Student: What surface does this minibinder cover on its target, an ERCC4 domain-containing protein from a viral metagenome?

The target is: MTRYIKKPKRHTNGFTVIQDVQEKNPWKLIWPVEVKHLKTGDYSIKGLEDKIAIEKKSGLVELLNDLSASYRTTFERFLKRLSEVPVKCIVVDEPLSEWRVHKALKIVKKKSRGKSQLIPRTLYYWTAQIVTQYGIPVLFLDEVTREKVLKEIFRSAFEKAKELK

The starting binder is: RRRRRDDDRDDDLDDYDRRYRLERKARHKLAPEFPDKMEARLARTGKGLEDLSPEEEEEMEREYDRFMDRNFQDAMESQ

Modelled complex:
């Protein structure tokens, strides 16, 4: 008769994820999660908060709102702080495609009662600035791949940050 | 006397640049039209562009590609 025992959770060994207290729509993660205030980003790893920062954007609309005239300066200050963290990235929970860019712009325009000055170039230009001028990796993930890529991001970030002393 | 081949090469580069600008202009015109059509369609059922499910968004991606394929040539020629 084959015995049955409950295996330890291998995907949880090694670290606890820190989730920022202000994150309203958190990812469902496979590791233990502790909620507390983070100086930079929405996610980090316990004991490595000064070395790892992962920023979550719910989609292109949220990213465009950050780029609006009302919030641009605050977002630029955030980018500078994030750029100084050794292991960092921005994960956007929506693919970057031409249709989705125009959809997001229309939503933002409607919510601003037609006052938004954002254009497609705004998103493309700032994505490039984030990557090249701030040195921050940006990922646009769909629902199918997000869980898989996030898992590897957290594991890889933990490994990399442990090498930094 | 200048060779015709050199004059043809300069004309080819000018034609390439002209076609590139026309293609860009056609895409610029068409791209915002699609979400306008989709918003109008969704409004008939009380939905907005924010209310699409992931499956609906993937279908709209395919519809967008088809919309561009169907309309791009006419937009180029109507310049």
């Amino acid at each position: 008769m084959t015995r049955y025992i409950k295996k330890p959770k291998r995907h949880t060994n090694g670290f606890t994820v820190i989730q920022d207290v202000q994150e309203k729509n958190p990812w469902k993660l496979i590791w233990p999660v502790e909620v507390k205030h983070l100086k930079t980003g929405d996610y980090s790893i316990k004991g490595l908060e000064d070395k790892i920062a992962i920023e979550k954007k719910s989609g292109l609309v949220e990213l465009l709102n950050d780029l609006s005239a009302s919030y641009r300066t605050t977002f630029e200050r955030f980018l500078k702080r994030l750029s100084e963290v050794p292991v960092k990235c921005i994960v956007v929970d929506e693919p970057l495609s031409e249709w989705r860019v125009h959809k997001a712009l229309k939503i933002v325009k409607k919510k601003s009662r037609g006052k938004s000055q954002l254009i497609p170039r705004t998103l493309y230009y700032w994505t490039a600035q984030i990557v090249t001028q701030y040195g921050i990796p940006v990922l646009f993930l769909d629902e199918v791949t997000r869980e898989k890529v996030l898992k590897e991001i957290f594991r890889s970030a933990f490994e990399k940050a442990k090498e930094l002393k | 006397r200048r060779r015709r081949r050199d004059d043809d090469r300069d004309d080819d580069l000018d034609d390439y640049d002209r076609r590139y600008r026309l293609e860009r202009k056609a895409r610029h015109k068409l791209a915002p039209e699609f979400p306008d059509k989709m918003e109008a369609r969704l409004a008939r059922t009380g939905k907005g562009l924010e209310d699409l499910s992931p499956e609906e968004e993937e279908e709209m991606e395919r519809e967008y590609d088809r919309f561009m394929d169907r309309n791009f040539q006419d937009a180029m020629e109507s310049q």

Tutor: It covers a mostly helical patch, where target W99, H102 and I107 lie among the positive side chains of R100, K103, K106, K110 and K111, with S97 and acidic E98 nearby. Two binder helices and their connecting loop meet this surface. All structures and outcomes here come from computation, not measurement.

Student: Taking the starting binder as the baseline, our best design so far, what do the mutations F34->V, E39->D and E50->I do?

Tutor: They are predicted to be very damaging. In the baseline, F34 rests against target W99, E39 forms salt bridges with target K106 and K110, and E50 pairs with target K111. The mutant cannot be placed reliably, so shorter reach and lost charge are only possible causes.

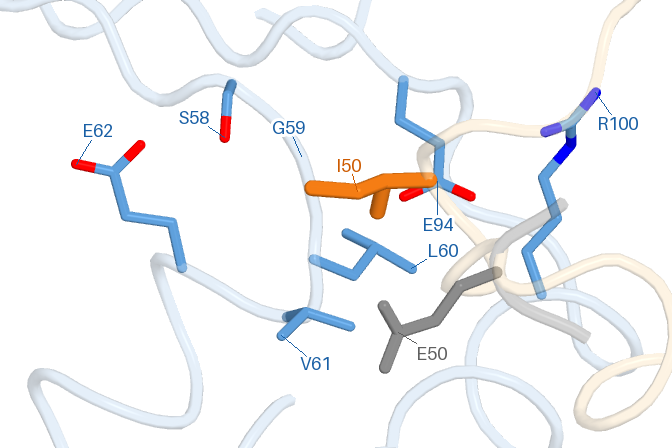
Binder E50->I is overlaid on the baseline pose, with the old side chain gray, the new one orange, and target residues including L60, E94 and R100 blue. Dashes in these pictures mark polar contacts in a single prediction; only those that persist from model to model count as bonds in the text.

Student: What about A31->W, E58->D and E61->M?

Tutor: This mutant is predicted to weaken binding greatly. Binder A31 sits against target H102, while E58 and E61 both pair with target R100. The new arrangement is uncertain, but tryptophan may crowd the histidine, and the other mutations may loosen the hold on the arginine.

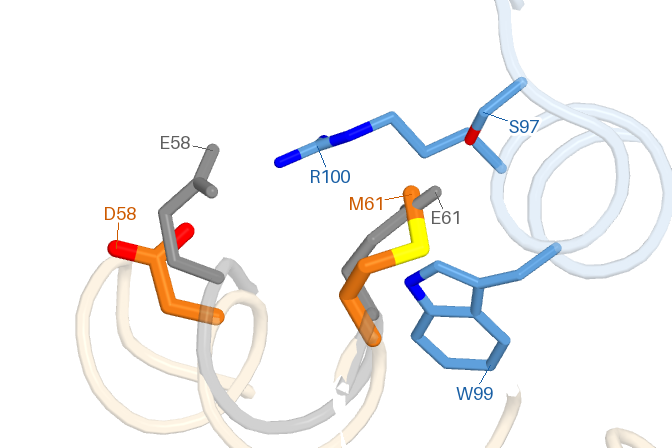
Binder E61->M and E58->D appear with target S97, W99 and R100.

Student: And E50->D, E57->Q and Y64->Q?

Tutor: A large loss of binding is predicted. Binder E50 normally pairs with target K111, E57 bridges target R100 and K103, and Y64 lies against target E98 and W99. No dependable pose emerges, though removing both a charge and an aromatic ring could be costly.

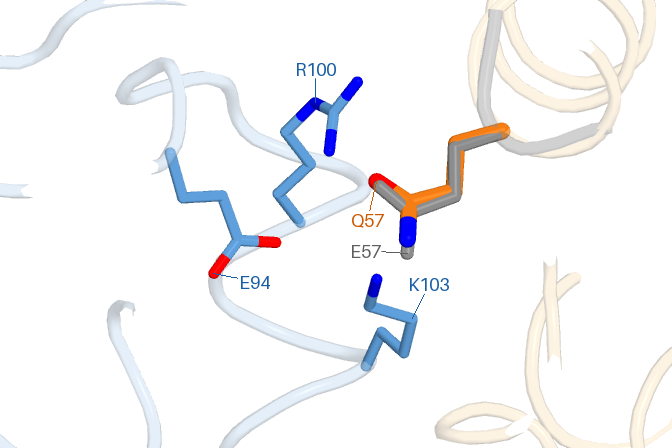
Binder E57->Q is overlaid on the baseline pose with target E94, R100 and K103.

Student: How do Y20->Q, P32->D and M60->L fare?

Tutor: They are predicted to be damaging. Binder position 32 trades packing on target H102 for a salt bridge to K106, L60 still meets target W99, and position 20 has no lasting contact either way. Elsewhere, binder R27 loses target E98 and binder E39 stops packing against K106, which may outweigh the new bridge.

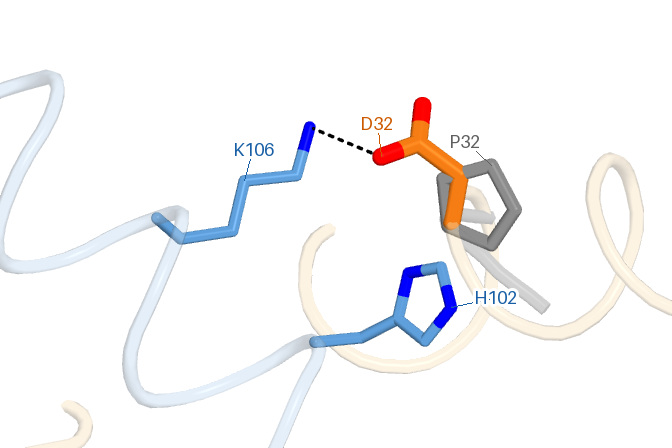
Binder P32->D is shown with target H102 and K106.

Student: What happens with A31->S, D36->Y and E39->Y?

Tutor: Predicted binding falls sharply. Along the binder's first helix, A31 touches target H102, and both acids pair with target K106. Tyrosines cannot supply that negative charge, a plausible cause, although the mutant has no trustworthy pose to inspect.

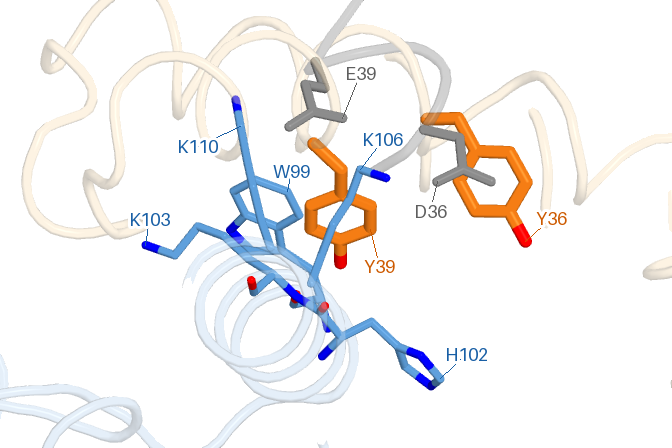
Binder E39->Y and D36->Y are overlaid on the baseline pose with target residues including H102, K106 and K110.

Student: What does R24->E do alone?

Tutor: It is predicted to be advantageous, and this mutant becomes the baseline. Neither side chain at this first-helix position holds a steady target contact, and binder P32 eases away from target H102, so contacts do not explain the gain. A more negative binder may simply suit this positive patch.

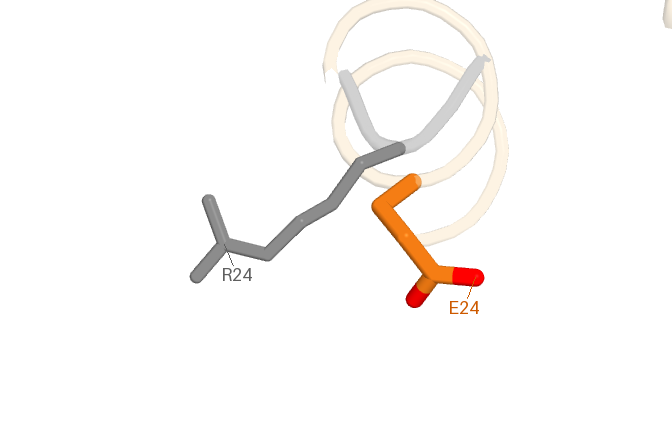
Binder R24->E is shown with no target residue near enough to draw.

Student: From there, what about F34->L, E39->K and E61->L?

Tutor: Together they are predicted to be severely damaging. They remove a ring from beside target W99, reverse the charge facing target K106 and K110, and take away the hydrogen-bond partner of target S97. Repulsion between lysines is plausible, but the mutant's placement is unresolved.

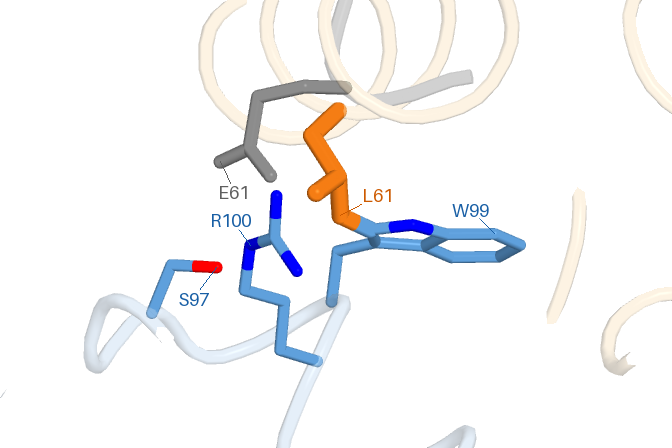
Binder E61->L appears with target S97, W99 and R100.

Student: And R27->P, E39->R and Y64->W?

Tutor: These are predicted to weaken binding drastically. The baseline pairs R27 with target E98 and E39 with target K106 and K110, while Y64 leans on target E98 and W99. Proline could distort the helix, arginine repel the lysines, or tryptophan fit poorly. No reliable structure distinguishes these possibilities.

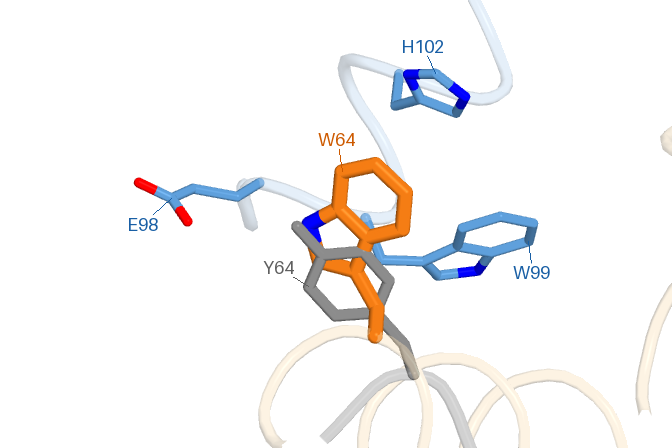
Binder Y64->W is shown with target E98, W99 and H102.

Student: What comes of E50->L, E61->M and Y64->F?

Tutor: The combination is predicted to weaken binding. Binder L50 keeps contact with target I107 but cannot pair with K111. Binder M61 only grazes target S97 and W99, without the bridge to R100, and binder F64 keeps its packing but loses the hydrogen bond to target E98. Shedding several polar interactions together may be the cost.

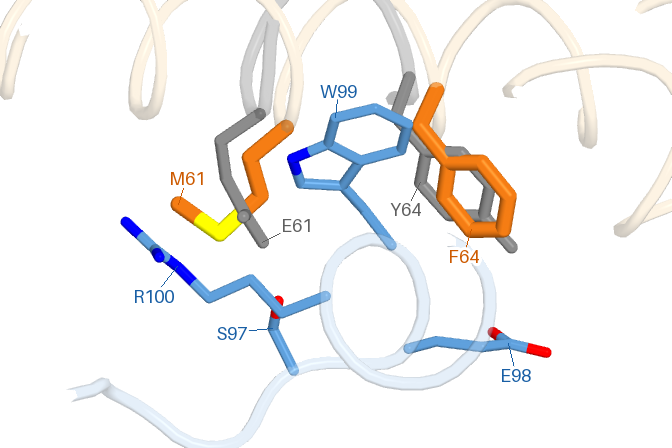
Binder Y64->F and E61->M appear with target S97, E98, W99 and R100.

Student: How about R27->K, P35->G and E61->M?

Tutor: They are predicted to be highly damaging. In the baseline, R27 pairs with target E98, P35 rests on target H102, and E61 engages target S97 and R100. The mutant has no convincing pose; glycine may loosen the helix while methionine gives up polar contacts.

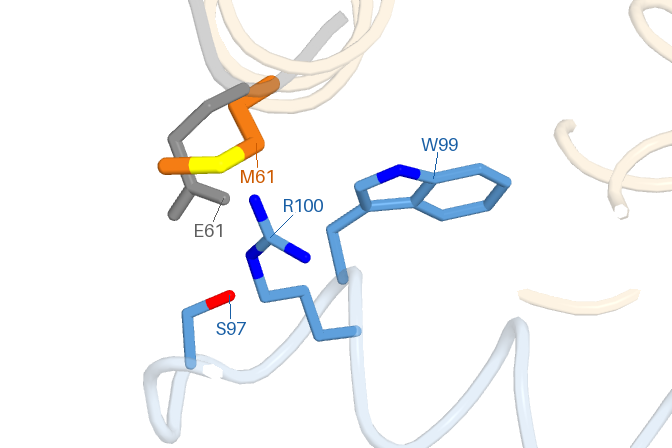
Binder E61->M is shown with target S97, W99 and R100.

Student: What about D36->F, E57->L and E61->T?

Tutor: Much weaker binding is expected. These binder acids pair with target K106, K103 and R100, and every replacement is neutral. Lost charge matching is a reasonable inference, though the new contacts cannot be established.

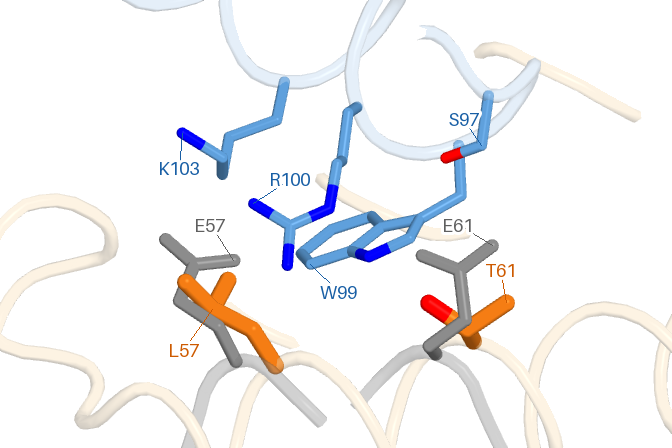
Binder E57->L and E61->T appear with target S97, W99, R100 and K103.

Student: And L49->H, E57->K and Y64->L?

Tutor: This mutant is predicted to be very damaging. Binder L49, in the loop, nestles against target K103, K106 and I107, where a more polar histidine may fit poorly. Binder K57 would face positive target R100 and K103, and L64 offers no ring to target W99. Without a credible pose, these remain suggestions.

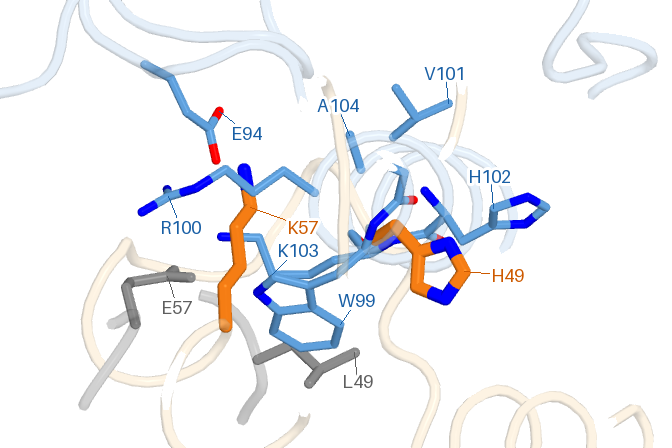
Binder E57->K and L49->H are overlaid on the baseline pose with target residues including W99, R100 and K103.

Student: What do P32->D, G48->T and Y64->F do?

Tutor: They are predicted to strengthen binding, and all three join the baseline. Binder position 32 goes from brushing target H102 to pairing with K106, which binder E39 releases. F64 keeps the ring against target E98 and W99 without the hydrogen bond, and loop position 48 still has no steady contact.

Elsewhere, binder H28 meets target P120, binder P35 reaches target W99, and binder A31 gains a backbone hydrogen bond to target H102. This may reflect a better overall fit. P32->D and Y64->F each appear earlier in damaging combinations, and no single mutation can take the credit here.

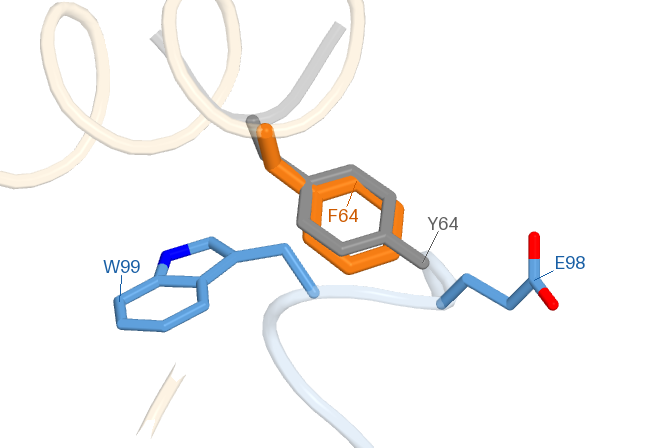
Binder Y64->F is shown with target E98 and W99.

Student: How do D32->N, P35->A and E61->M fare?

Tutor: They are predicted to be damaging. Binder N32 loses the bridge to target K106, although binder E39 regains one. Where P35 touches target W99, H102, K103 and K106, alanine reaches only W99, and binder M61 loses the hydrogen bond to target S97. Thinner packing and lost polar contacts could both contribute.

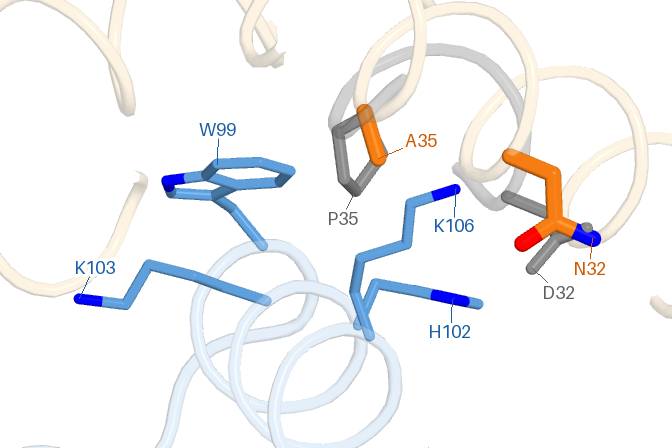
Binder P35->A and D32->N appear with target W99, H102, K103 and K106.

Student: What about L49->Q, E57->V and F64->R?

Tutor: The prediction is a steep drop in binding. Nonpolar side chains facing target I107 and W99 become polar or charged, while the acid facing target R100 and K103 becomes nonpolar. That probably mismatches the surface, though where this mutant sits is unclear.

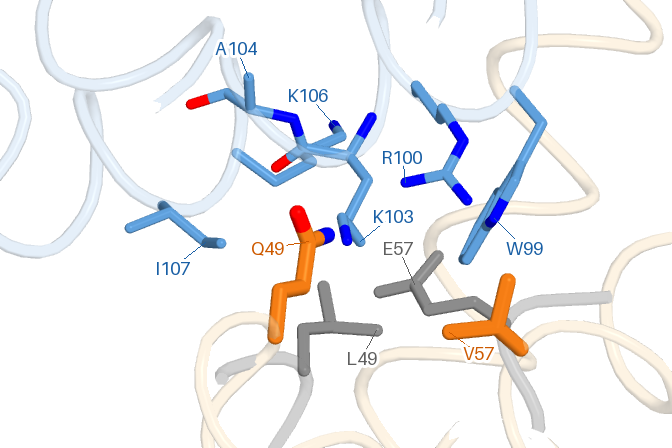
Binder L49->Q and E57->V are overlaid on the baseline pose with target residues including R100, K103, K106 and I107.

Student: And R2->P, H28->R and P35->L?

Tutor: They are predicted to be strongly advantageous, giving a new baseline. Binder R28 keeps the contact with target P120 and adds H102. L35 meets the same target residues as proline, but may fill the space better and favor a regular helix. Position 2 has no steady contact before or after. Binder E39 recovers target K106, while binder A31 loses its hydrogen bond and binder M38 leaves target W99. The mutations' contributions cannot be separated.

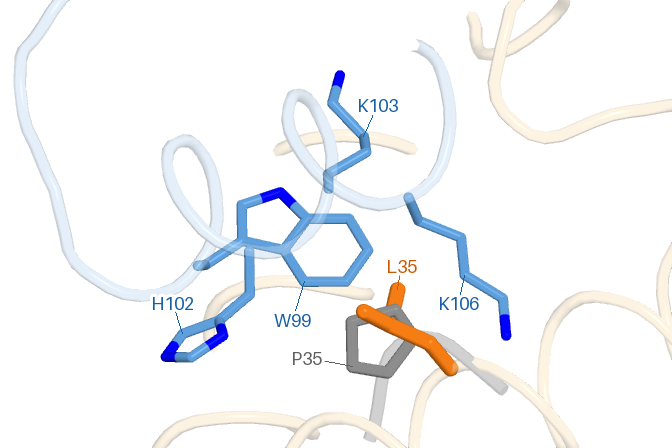
Binder P35->L is shown with target W99, H102, K103 and K106.

Student: What does E57->Y do alone?

Tutor: It is predicted to weaken binding greatly. On the binder's second helix, E57 hydrogen-bonds to target W99 and forms salt bridges with R100 and K103. Tyrosine only packs against W99 and K103, and binder L49 slips off target K106. The acid's interactions seem worth keeping, even with negative target E94 nearby.

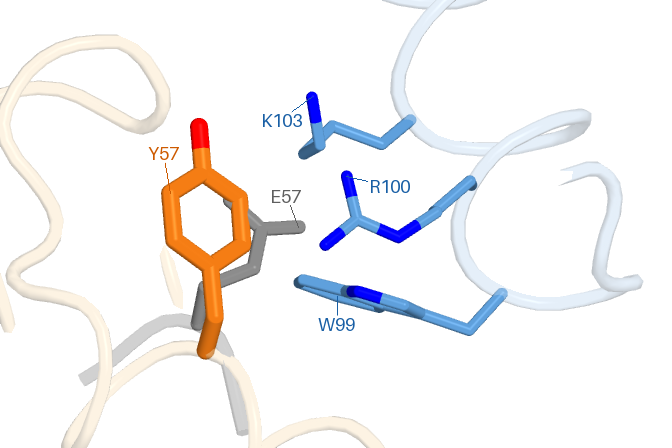
Binder E57->Y appears with target W99, R100 and K103.

Student: Which design comes out best overall?

Tutor: The one carrying R2->P, R24->E, H28->R, P32->D, P35->L, G48->T and Y64->F. It is predicted to bind far better than the start, with a confidently modelled interface.

Its sequence is: RPRRRDDDRDDDLDDYDRRYRLEEKARRKLADEFLDKMEARLARTGKTLEDLSPEEEEEMEREFDRFMDRNFQDAMESQ

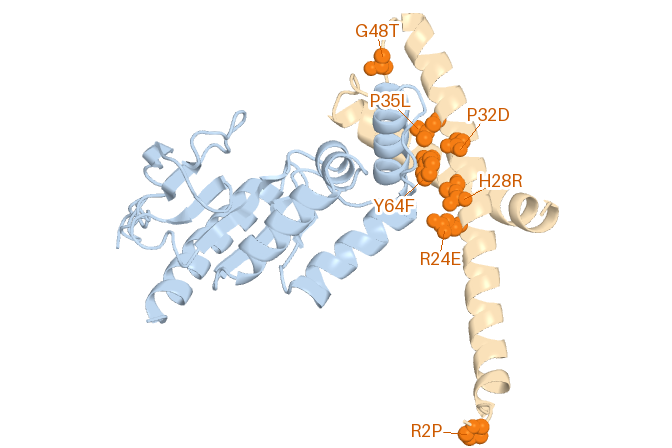
The whole final complex shows the target in pale blue and the binder in pale orange, with side chains that differ from the start as orange spheres.

Student: So what does this target want from a binder?

Tutor: The predictions favor nonpolar packing surrounded by acids. Binder F34, L35, M60 and an aromatic ring at 64 gather around target W99, with L35 also reaching target H102, K103 and K106, and binder L49 covering target I107. Acids at binder 36, 39, 50 and 57 meet the target's lysines and R100, while binder E61 hydrogen-bonds to target S97. Arginine has a place locally, with binder R27 at target E98 and binder R28 at target H102 and P120.

The clearest evidence supports glutamate over tyrosine at binder 57 and over arginine at 24, since those mutations stand alone. The combined mutants suggest avoiding neutral or positive replacements for the interface acids, very small residues at 35, polar ones at 49, and loss of the rings at 34 and 64.